# Designing a nanobody against MprA

The target is the response regulator MprA from Pirellulaceae, possibly a single domain of it.

Target sequence: MNTILLIDDDELDQYLCSRVFKRSGLSLNLLTASDGVEALELLSDTERCPDLILLDINMPRMNGLEFLTEFSKFEHRDLPVIVMLTSSDQRSDREAAMKHPAVKDYFLKPLCKEMIEKLVSLVQAAKADVEAKEQE

Starting nanobody, numbered sequentially along the chain: QVKLQESGGGLVQPGESLTLSCAVSVRVSDAAPVGWYRQAPGKQREMVASIFSSGQLLYLDSVKGRFTVSRDNTKNTVKLQMNSLKPEDTAIYYCNAIFRRRGVWDEYWGQGTQVTVSS

Backbone model:
């Protein structure tokens, strides 16, 4: 897990996530976007493709569920892995997000160390699937 | 290139006050956040106080009510007013700032200034 895109409009939440990743000891590049529109602009740069997207739901201009709809148009199968990281505990939000194949899990804020371990595992599994497909 | 320069450290008695200052070489209002960390001997570096671009403040619980962080956007400085100092506050204090440009996080540190509270 080398590059993470954190999509969240809250400056404090972005900062707190950055500190949890820093304390994990992982060597990674953190990219941030404040809404779905900015996120899509960053993702258009093919040299900076993330391994993992952490996605909030409640954001201005383009919310997280709208972002997932637009992102699905790019035909992604294995990478990047998307995990929701949001304050929304509504079942309808969870169900809507989890319908998207790229979305692998749904976490409630705040980010914690145990979640990082799960994120690493999800990315490792997705990379193994990519490698298996390239050998076929 | 962003540069951070701390000043104002020194040796003080318990209960005394000290003001740290950090000069920032660029517009400090663009940092999200800017503030202060400290590192005591044998301990990990910890956040002491931070100012977010909105003006929101965050403090380490043990300094809340004793320390005040402030930003002067005209002078491009960040200050830490430290009141009621205790021996436990003895540490190297670092100015820290994060700038975000099109998603990329750029984090900067000063060289640090020693604060010693005699026991």
């Amino acid at each position: 897990m080398n590059t993470i895109l954190l999509i969240d409009d809250d400056e404090l939440d972005q900062y707190l996530c950055s500190r949890v990743f820093k304390r994990s000891g992982l060597s990674l590049n953190l990219l941030t976007a404040s809404d779905g529109v900015e996120a899509l602009e960053l993702l258009s740069d093919t040299e900076r493709c993330p391994d993992l997207i952490l996605l909030d739901i409640n954001m201005p201009r383009m919310n997280g569920l709208e972002f997932l709809t637009e992102f699905s148009k790019f035909e992604h199968r294995d990478l990047p892995v998307i995990v929701m990281l949001t304050s929304s505990d509504q079942r309808s939000d969870r169900e809507a997000a989890m319908k998207h194949p790229a979305v692998k899990d749904y976490f409630l804020k705040p980010l914690c160390k145990e979640m990082i371990e799960k994120l690493v595992s999800l990315v490792q599994a997705a990379k193994a699937d990519v490698e298996a497909k390239e050998q076929e | 290139q962003v540069k951070l320069q701390e000043s104002g450290g020194g040796l003080v008695q318990p209960g005394e006050s000290l003001t740290l200052s950090c000069a920032v070489s660029v517009r400090v209002s663009d940092a999200a956040p800017v503030g202060w960390y400290r590192q005591a001997p044998g301990k990990q570096r910890e956040m002491v106080a931070s100012i977010f671009s909105s003006g929101q403040l965050l403090y380490l619980d043990s300094v809340k009510g004793r320390f005040t962080v402030s930003r002067d956007n005209t002078k491009n400085t960040v200050k830490l007013q430290m009141n009621s100092l205790k021996p436990e506050d003895t540490a190297i204090y670092y100015c820290n700032a994060i700038f975000r440009r099109r998603g990329v996080w750029d984090e900067y540190w000063g060289q640090g200034t020693q604060v010693t509270v005699s026991s």

All structures and binding effects described here are computed, and none has been measured.

## 1. What does Gly103 to Pro do in the binder's CDR3?

The variant is predicted to bind more weakly than the starting design. Gly103 makes a backbone-to-backbone hydrogen bond with target Thr32. Proline keeps it and adds contacts with target Leu31, Leu42 and Arg48, but binder Trp105 loses touch with target Leu30. The rigid ring may restrict a loop that benefits from glycine's flexibility.

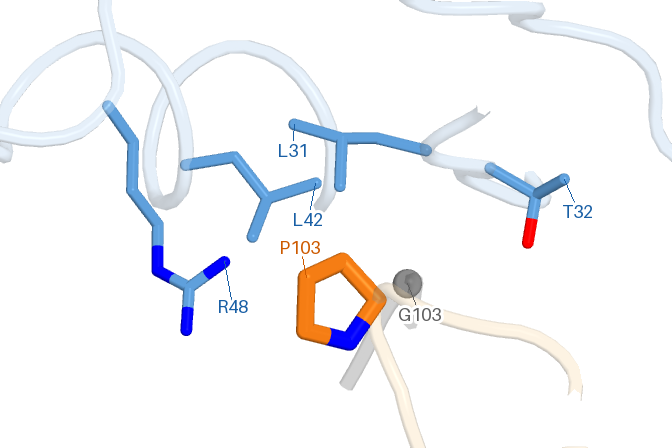
Gly103 to Pro near target Leu31, Thr32, Leu42 and Arg48, with the old side chain gray, the new one orange and target residues blue. Dashes in these pictures mark polar contacts in a single prediction; the text follows the consensus of the predictions, so the two can differ.

## 2. What about Gly103 to Asp?

This substitution is expected to hurt badly, and the binder can no longer be placed reliably. Aspartate would bring a negative charge close to target Leu31 and Leu42, plausibly a poor setting for it. The starting sequence remains the working design.

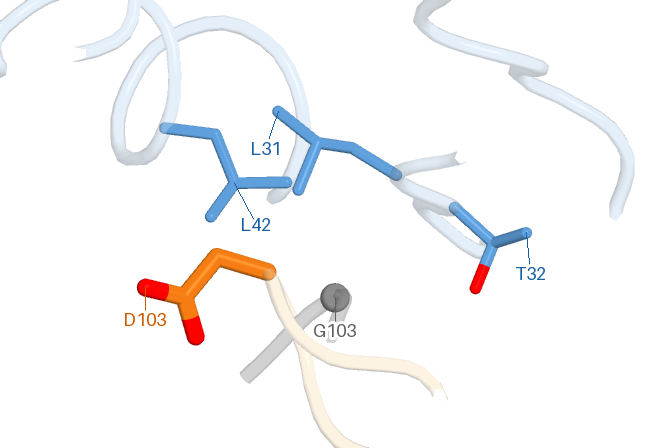
Gly103 to Asp, overlaid on the earlier pose, near target Leu31, Thr32 and Leu42.

## 3. How does Trp105 to Leu fare in CDR3?

Computed binding goes up, and this variant becomes the working design. Tryptophan lies against target Gln14, Tyr15, Ser18, Leu30 and Thr32, whereas leucine keeps only Thr32. Meanwhile, binder Arg100 gives up its hydrogen bond to target Gln14, bonds to Thr32 and forms a salt bridge with Glu38. Removing the bulky ring may let the loop settle more favorably, despite leucine's smaller footprint.

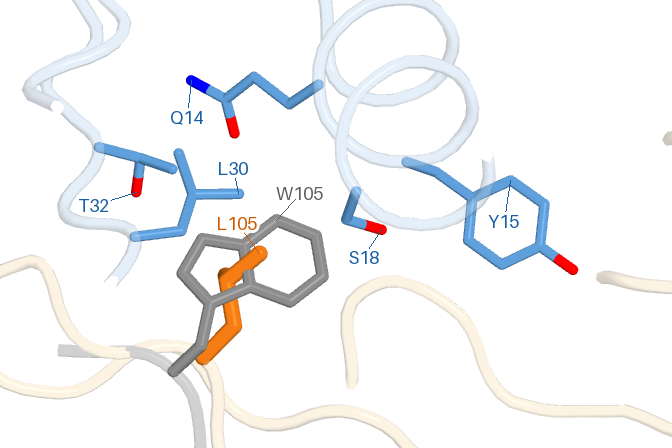
Trp105 to Leu among target Gln14, Tyr15, Ser18, Leu30 and Thr32.

## 4. What follows from Ser53 to Thr in CDR2, with Arg102 to Lys and Gly103 to Lys in CDR3?

The variant underperforms the working design in silico. Thr53 retains serine's hydrogen bonds to target Glu11, and the backbone of Lys102 bonds to target Arg48, which arginine only grazed. Lys103 keeps the backbone pairing with target Thr32, adds a salt bridge to Glu38 and rests against Leu42 and Arg48. These gains do not explain the decline, though losing glycine is again a possible cost.

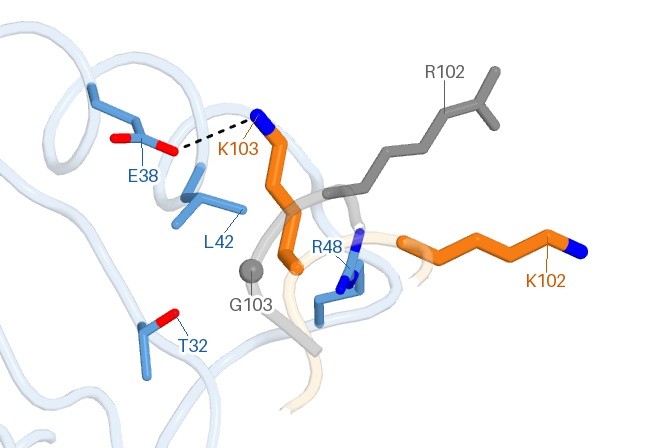
Gly103 to Lys and Arg102 to Lys near target Thr32, Glu38, Leu42 and Arg48.

## 5. What comes of Ala32 to Ser in CDR1, with Arg100 to Asn and Leu105 to Tyr in CDR3?

The modelled interface improves greatly, and all three substitutions pass into the working design. Ser32 hydrogen-bonds to target Glu11, which alanine hardly reached. Asn100 keeps arginine's hydrogen bonds to target Thr32 but gives up the Glu38 salt bridge.

Where leucine touched only target Thr32, Tyr105 also lies against Gln14, Ser18 and Leu30, hydrogen-bonds to the backbone of Tyr15, and pairs its own backbone with that of Leu30. A ring tipped with a hydroxyl seems well suited to this partly polar site between helix and strand. Binder Ser53 and Gly103 each lose a backbone hydrogen bond, and the overall gain cannot be assigned to any one substitution.

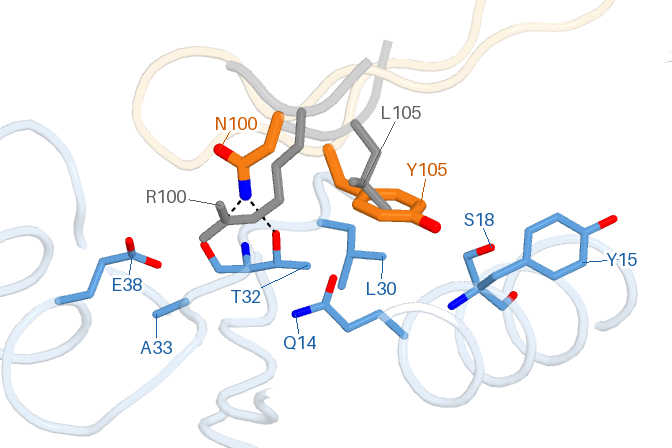
Leu105 to Tyr and Arg100 to Asn near target Gln14, Tyr15, Ser18, Leu30, Thr32 and Glu38.

## 6. What is the effect of Pro33 to Ala in CDR1?

Computed binding drops sharply, leaving no dependable model of the complex. Pro33 rests against the ring of target Tyr15. Alanine offers less nonpolar surface and frees the backbone, so proline probably contributes both packing and loop shape.

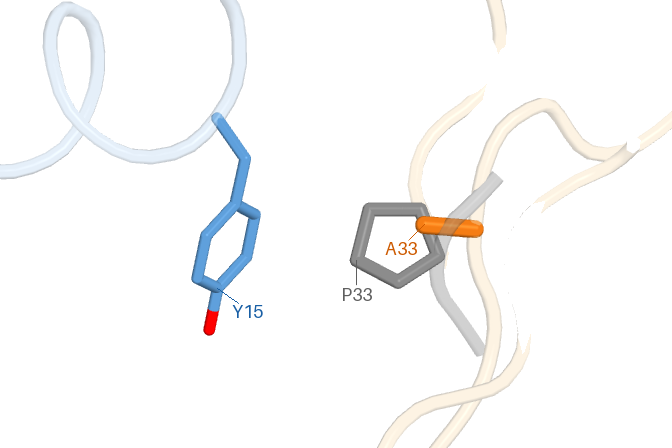
Pro33 to Ala beside target Tyr15.

## 7. How do Ser53 to Glu, Gly103 to Val and Glu107 to Lys act together across CDR2 and CDR3?

They are expected to hurt severely, and the binder's position becomes uncertain. Glu53 puts a negative charge where serine bonded to target Glu11. Lys107 puts a positive charge where glutamate formed salt bridges with target Arg19 and Lys22. Val103 adds a branched side chain at the backbone pairing with target Thr32. Any of these could be responsible.

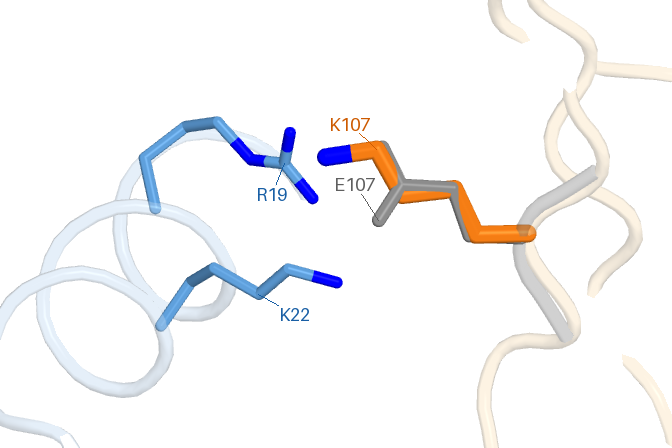
Glu107 to Lys, overlaid on the earlier pose, facing target Arg19 and Lys22.

## 8. What about Phe52 to Leu in CDR2, with Val104 to Leu and Glu107 to Ile in CDR3?

The variant is predicted to bind far more weakly, with no trustworthy pose. Phe52 covers target Glu11, Leu12 and Tyr15, and leucine lacks its broad, flat face. Leu104 enlarges the side chain that meets target Leu31, while Ile107 cannot form salt bridges. Their separate costs are unknown.

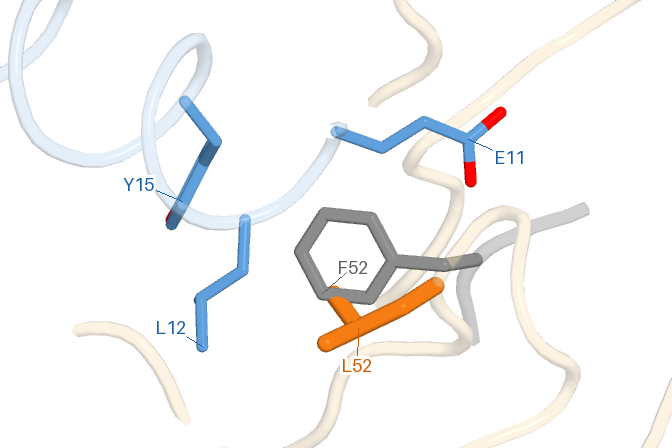
Phe52 to Leu, overlaid on the earlier pose, near target Glu11, Leu12 and Tyr15.

## 9. What happens with Phe52 to Trp, Ser53 to Pro and Tyr105 to Trp in CDR2 and CDR3?

The modelled interface deteriorates greatly, and no clear binding arrangement emerges. Pro53 lacks the hydroxyl that bonded to target Glu11, and Trp105 lacks the one suited to the backbone of target Tyr15. The larger rings at binder positions 52 and 105 may also crowd the target's helix.

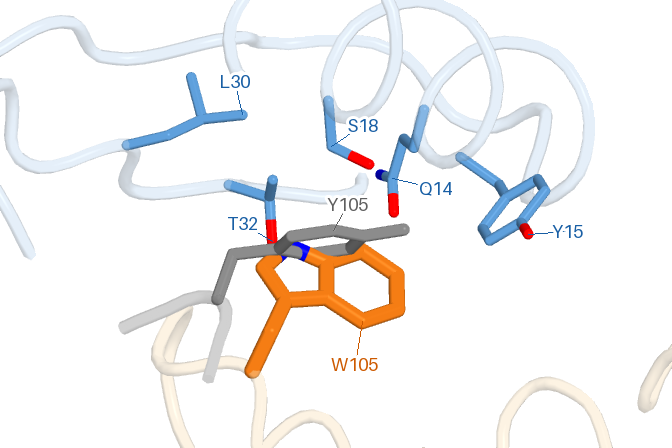
Tyr105 to Trp among target Gln14, Tyr15, Ser18, Leu30 and Thr32.

## 10. What does Tyr105 to Arg do on its own?

It underperforms by a wide margin in silico. Of tyrosine's target partners, arginine retains only Thr32. Binder Asn100 also loses its bond to the Thr32 backbone, and binder Val104 leaves target Leu31, although binder Ser54 gains a backbone bond to target Glu11. A flexible, charged chain apparently fills this site poorly and unsettles its CDR3 neighbors.

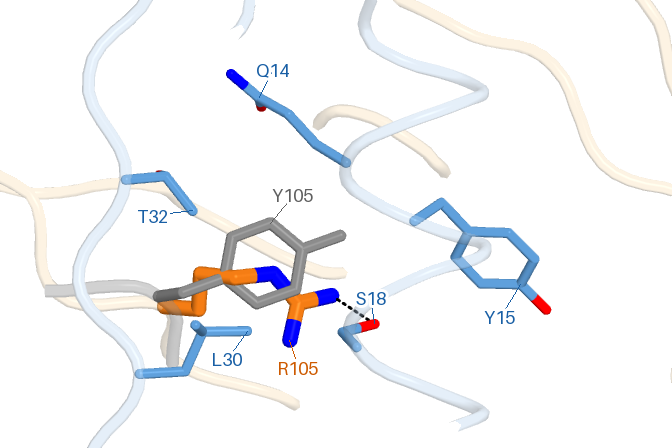
Tyr105 to Arg among target Gln14, Tyr15, Ser18, Leu30 and Thr32.

## 11. How do Phe52 to Trp and Leu58 to Phe in CDR2 fare with Glu107 to Lys in CDR3?

Computed binding falls steeply, and the complex cannot be modelled with confidence. Phe52 and Leu58 share target Leu12 and Tyr15, so enlarging both may overfill that patch. Lys107 again faces the like charges of target Arg19 and Lys22, which could also account for the loss.

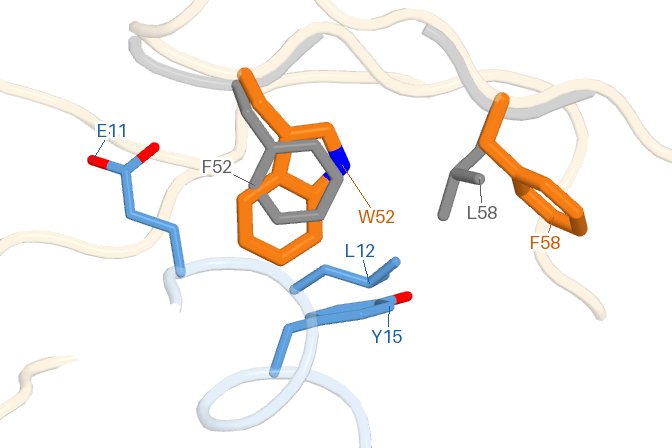
Phe52 to Trp and Leu58 to Phe, overlaid on the earlier pose, near target Glu11, Leu12 and Tyr15.

## 12. What results from Ser32 to Lys in CDR1, with Ser53 to Asp and Gln56 to Val in CDR2?

Much weaker binding is predicted. Lys32 loses serine's hydrogen bond and only brushes target Glu11, despite their opposite charges. Asp53 bonds to Glu11 through the backbone alone, and binder Ser54 gains a similar bond. Position 56 stays peripheral, grazing target Glu11 instead of Leu12. The result suggests that small hydroxyl groups suit Glu11 better than these charged side chains.

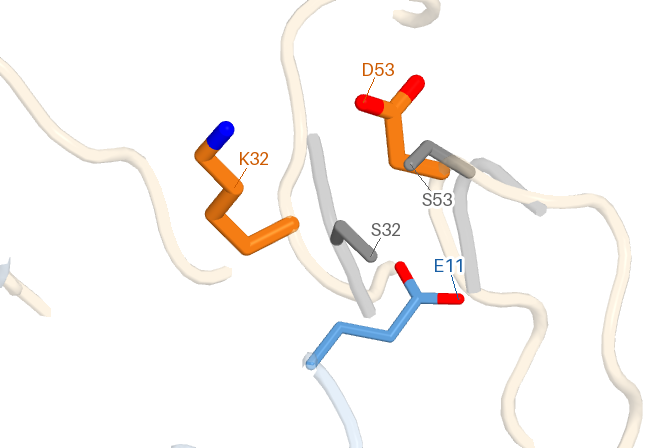
Ser53 to Asp and Ser32 to Lys around target Glu11.

## 13. What is the effect of Asn100 to Tyr in CDR3?

The substitution is expected to hurt greatly, and the predicted pose becomes unreliable. Asn100 hydrogen-bonds to both the side chain and the backbone of target Thr32. Arginine managed this too, so the difficulty may be tyrosine's rigid ring more than its length.

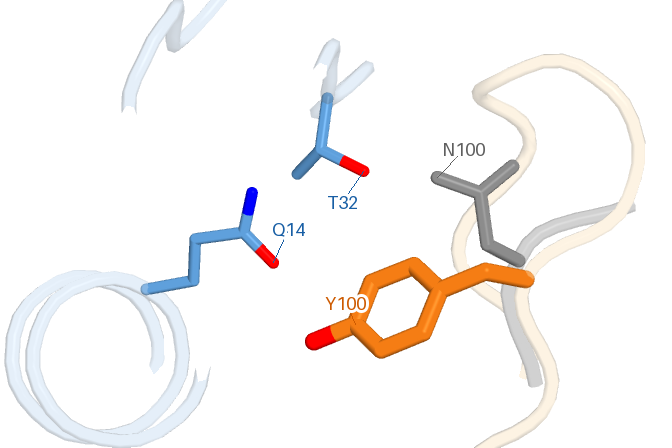
Asn100 to Tyr near target Gln14 and Thr32.

## 14. What about Ser32 to Thr in CDR1, with Ser50 to Leu and Phe52 to Lys in CDR2?

This variant falls far short of the working design in silico, without a convincing placement on the target. Thr32 in the binder keeps a hydroxyl but adds a methyl beside target Glu11, and Leu50 adds bulk where serine skimmed target Tyr15. Lys52 removes the ring covering target Leu12 and Tyr15, a plausible but untested explanation.

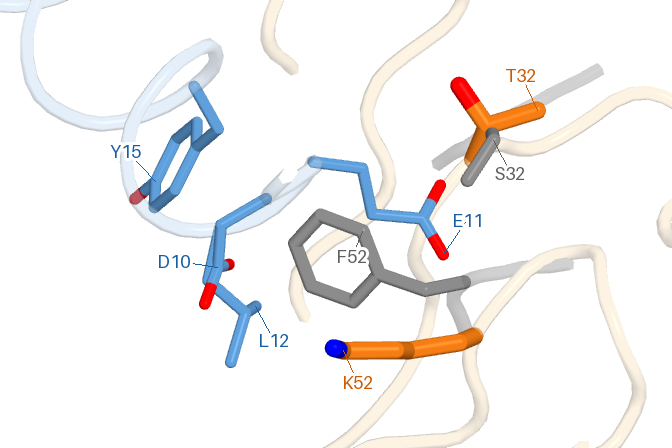
Phe52 to Lys and Ser32 to Thr near target Asp10, Glu11, Leu12 and Tyr15.

## 15. How do Phe52 to Ser, Leu58 to Lys and Tyr105 to Phe combine across CDR2 and CDR3?

The modelled interface deteriorates markedly, and the binder shifts. Ser52 scarcely reaches target Glu11, and Lys58 trades contact with target Leu12 and Tyr15 for a salt bridge to Asp10. Phe105 still lies against the helix but loses tyrosine's hydrogen bonds. Binder Pro33 and Tyr37 both lose their hold on target Tyr15, and binder Ser32 no longer bonds to Glu11. The new salt bridge appears to be poor compensation.

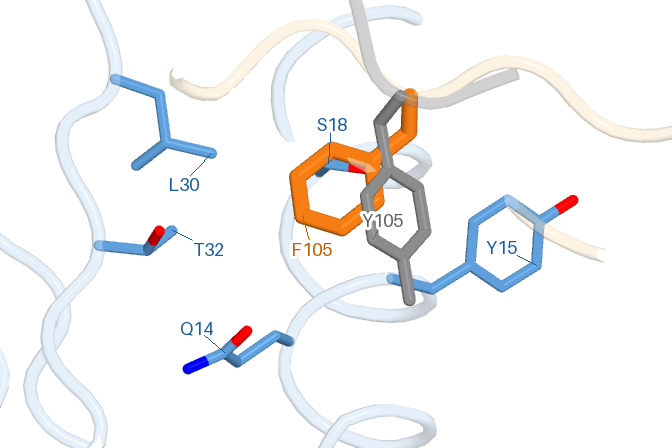
Tyr105 to Phe, with the old binder overlaid on the new pose, among target Gln14, Tyr15, Ser18, Leu30 and Thr32.

## 16. What does Ser54 to Thr do in CDR2?

Computed binding is essentially unchanged, and the working design keeps serine. Both residues sit at the very edge of contact with target Glu11, so the extra methyl probably has little to gain or disturb.

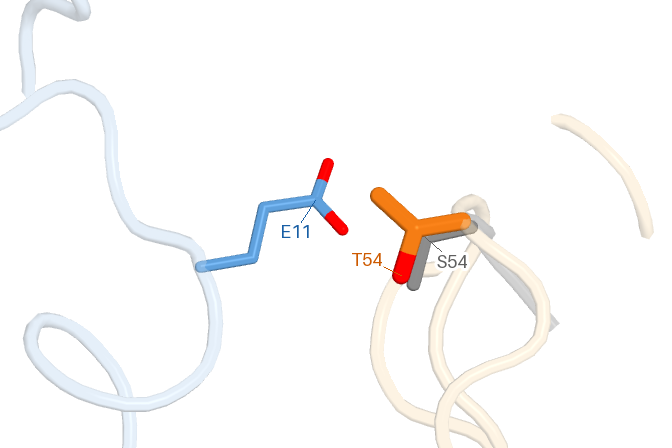
Ser54 to Thr near target Glu11.

## 17. What follows from Ser32 to Ala in CDR1, with Ile98 to Glu and Tyr105 to Trp in CDR3?

The variant is predicted to bind much more weakly, and its pose is uncertain. Ala32 cannot make serine's bond to target Glu11, and Glu98 puts a charge where isoleucine rested against target Tyr15. Trp105 again removes tyrosine's hydroxyl. Both Ala32 and Trp105 occur in the starting design, which casts suspicion on Glu98 without isolating it.

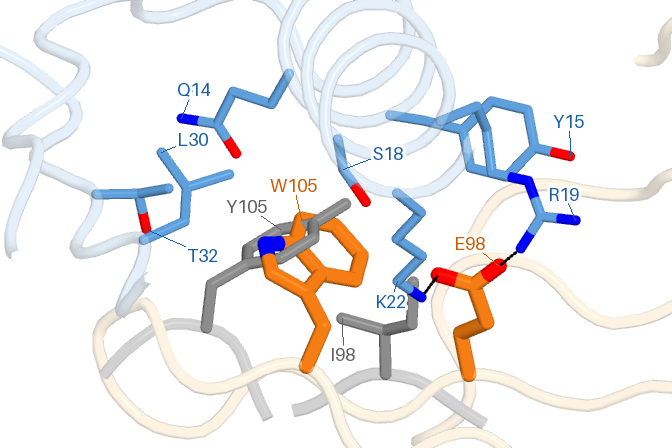
Tyr105 to Trp and Ile98 to Glu near target Gln14, Tyr15, Ser18, Arg19, Lys22, Leu30 and Thr32.

## What does this target want from a binder?

The best design is variant 5, which is predicted to bind far more tightly than the start. Its net substitutions are Ala32 to Ser, Arg100 to Asn and Trp105 to Tyr.

Final sequence: QVKLQESGGGLVQPGESLTLSCAVSVRVSDASPVGWYRQAPGKQREMVASIFSSGQLLYLDSVKGRFTVSRDNTKNTVKLQMNSLKPEDTAIYYCNAIFNRRGVYDEYWGQGTQVTVSS

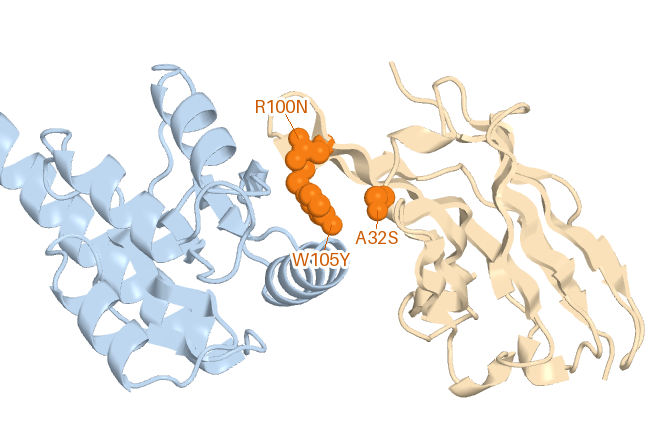
The final complex, with the target pale blue, the binder pale orange and side chains that differ from the start as orange spheres.

Along the target's helix, the predictions favor close nonpolar packing around Leu12 and Tyr15, supplied by binder Pro33, Phe52, Leu58 and Ile98. Polar groups border this patch: binder Ser32 and Ser53 offer small hydroxyls to target Glu11, framework Tyr37 bonds to target Tyr15 and Arg19, and binder Glu107 pairs with target Arg19 and Lys22.

Along the target's strand, they favor glycine at binder position 103 and a hydrogen-bonding residue such as Asn100, both engaging target Thr32, with binder Val104 against Leu31. Binder Tyr105 links strand and helix through packing and hydrogen bonds.

Single substitutions argue against alanine at binder position 33, tyrosine at 100, proline or aspartate at 103, and arginine at 105. Combined substitutions suggest, less firmly, avoiding changes to Phe52, charges in the nonpolar patch, acidic residues facing target Glu11, and loss of the negative charge at binder position 107. Extra contacts alone do not ensure better predicted binding.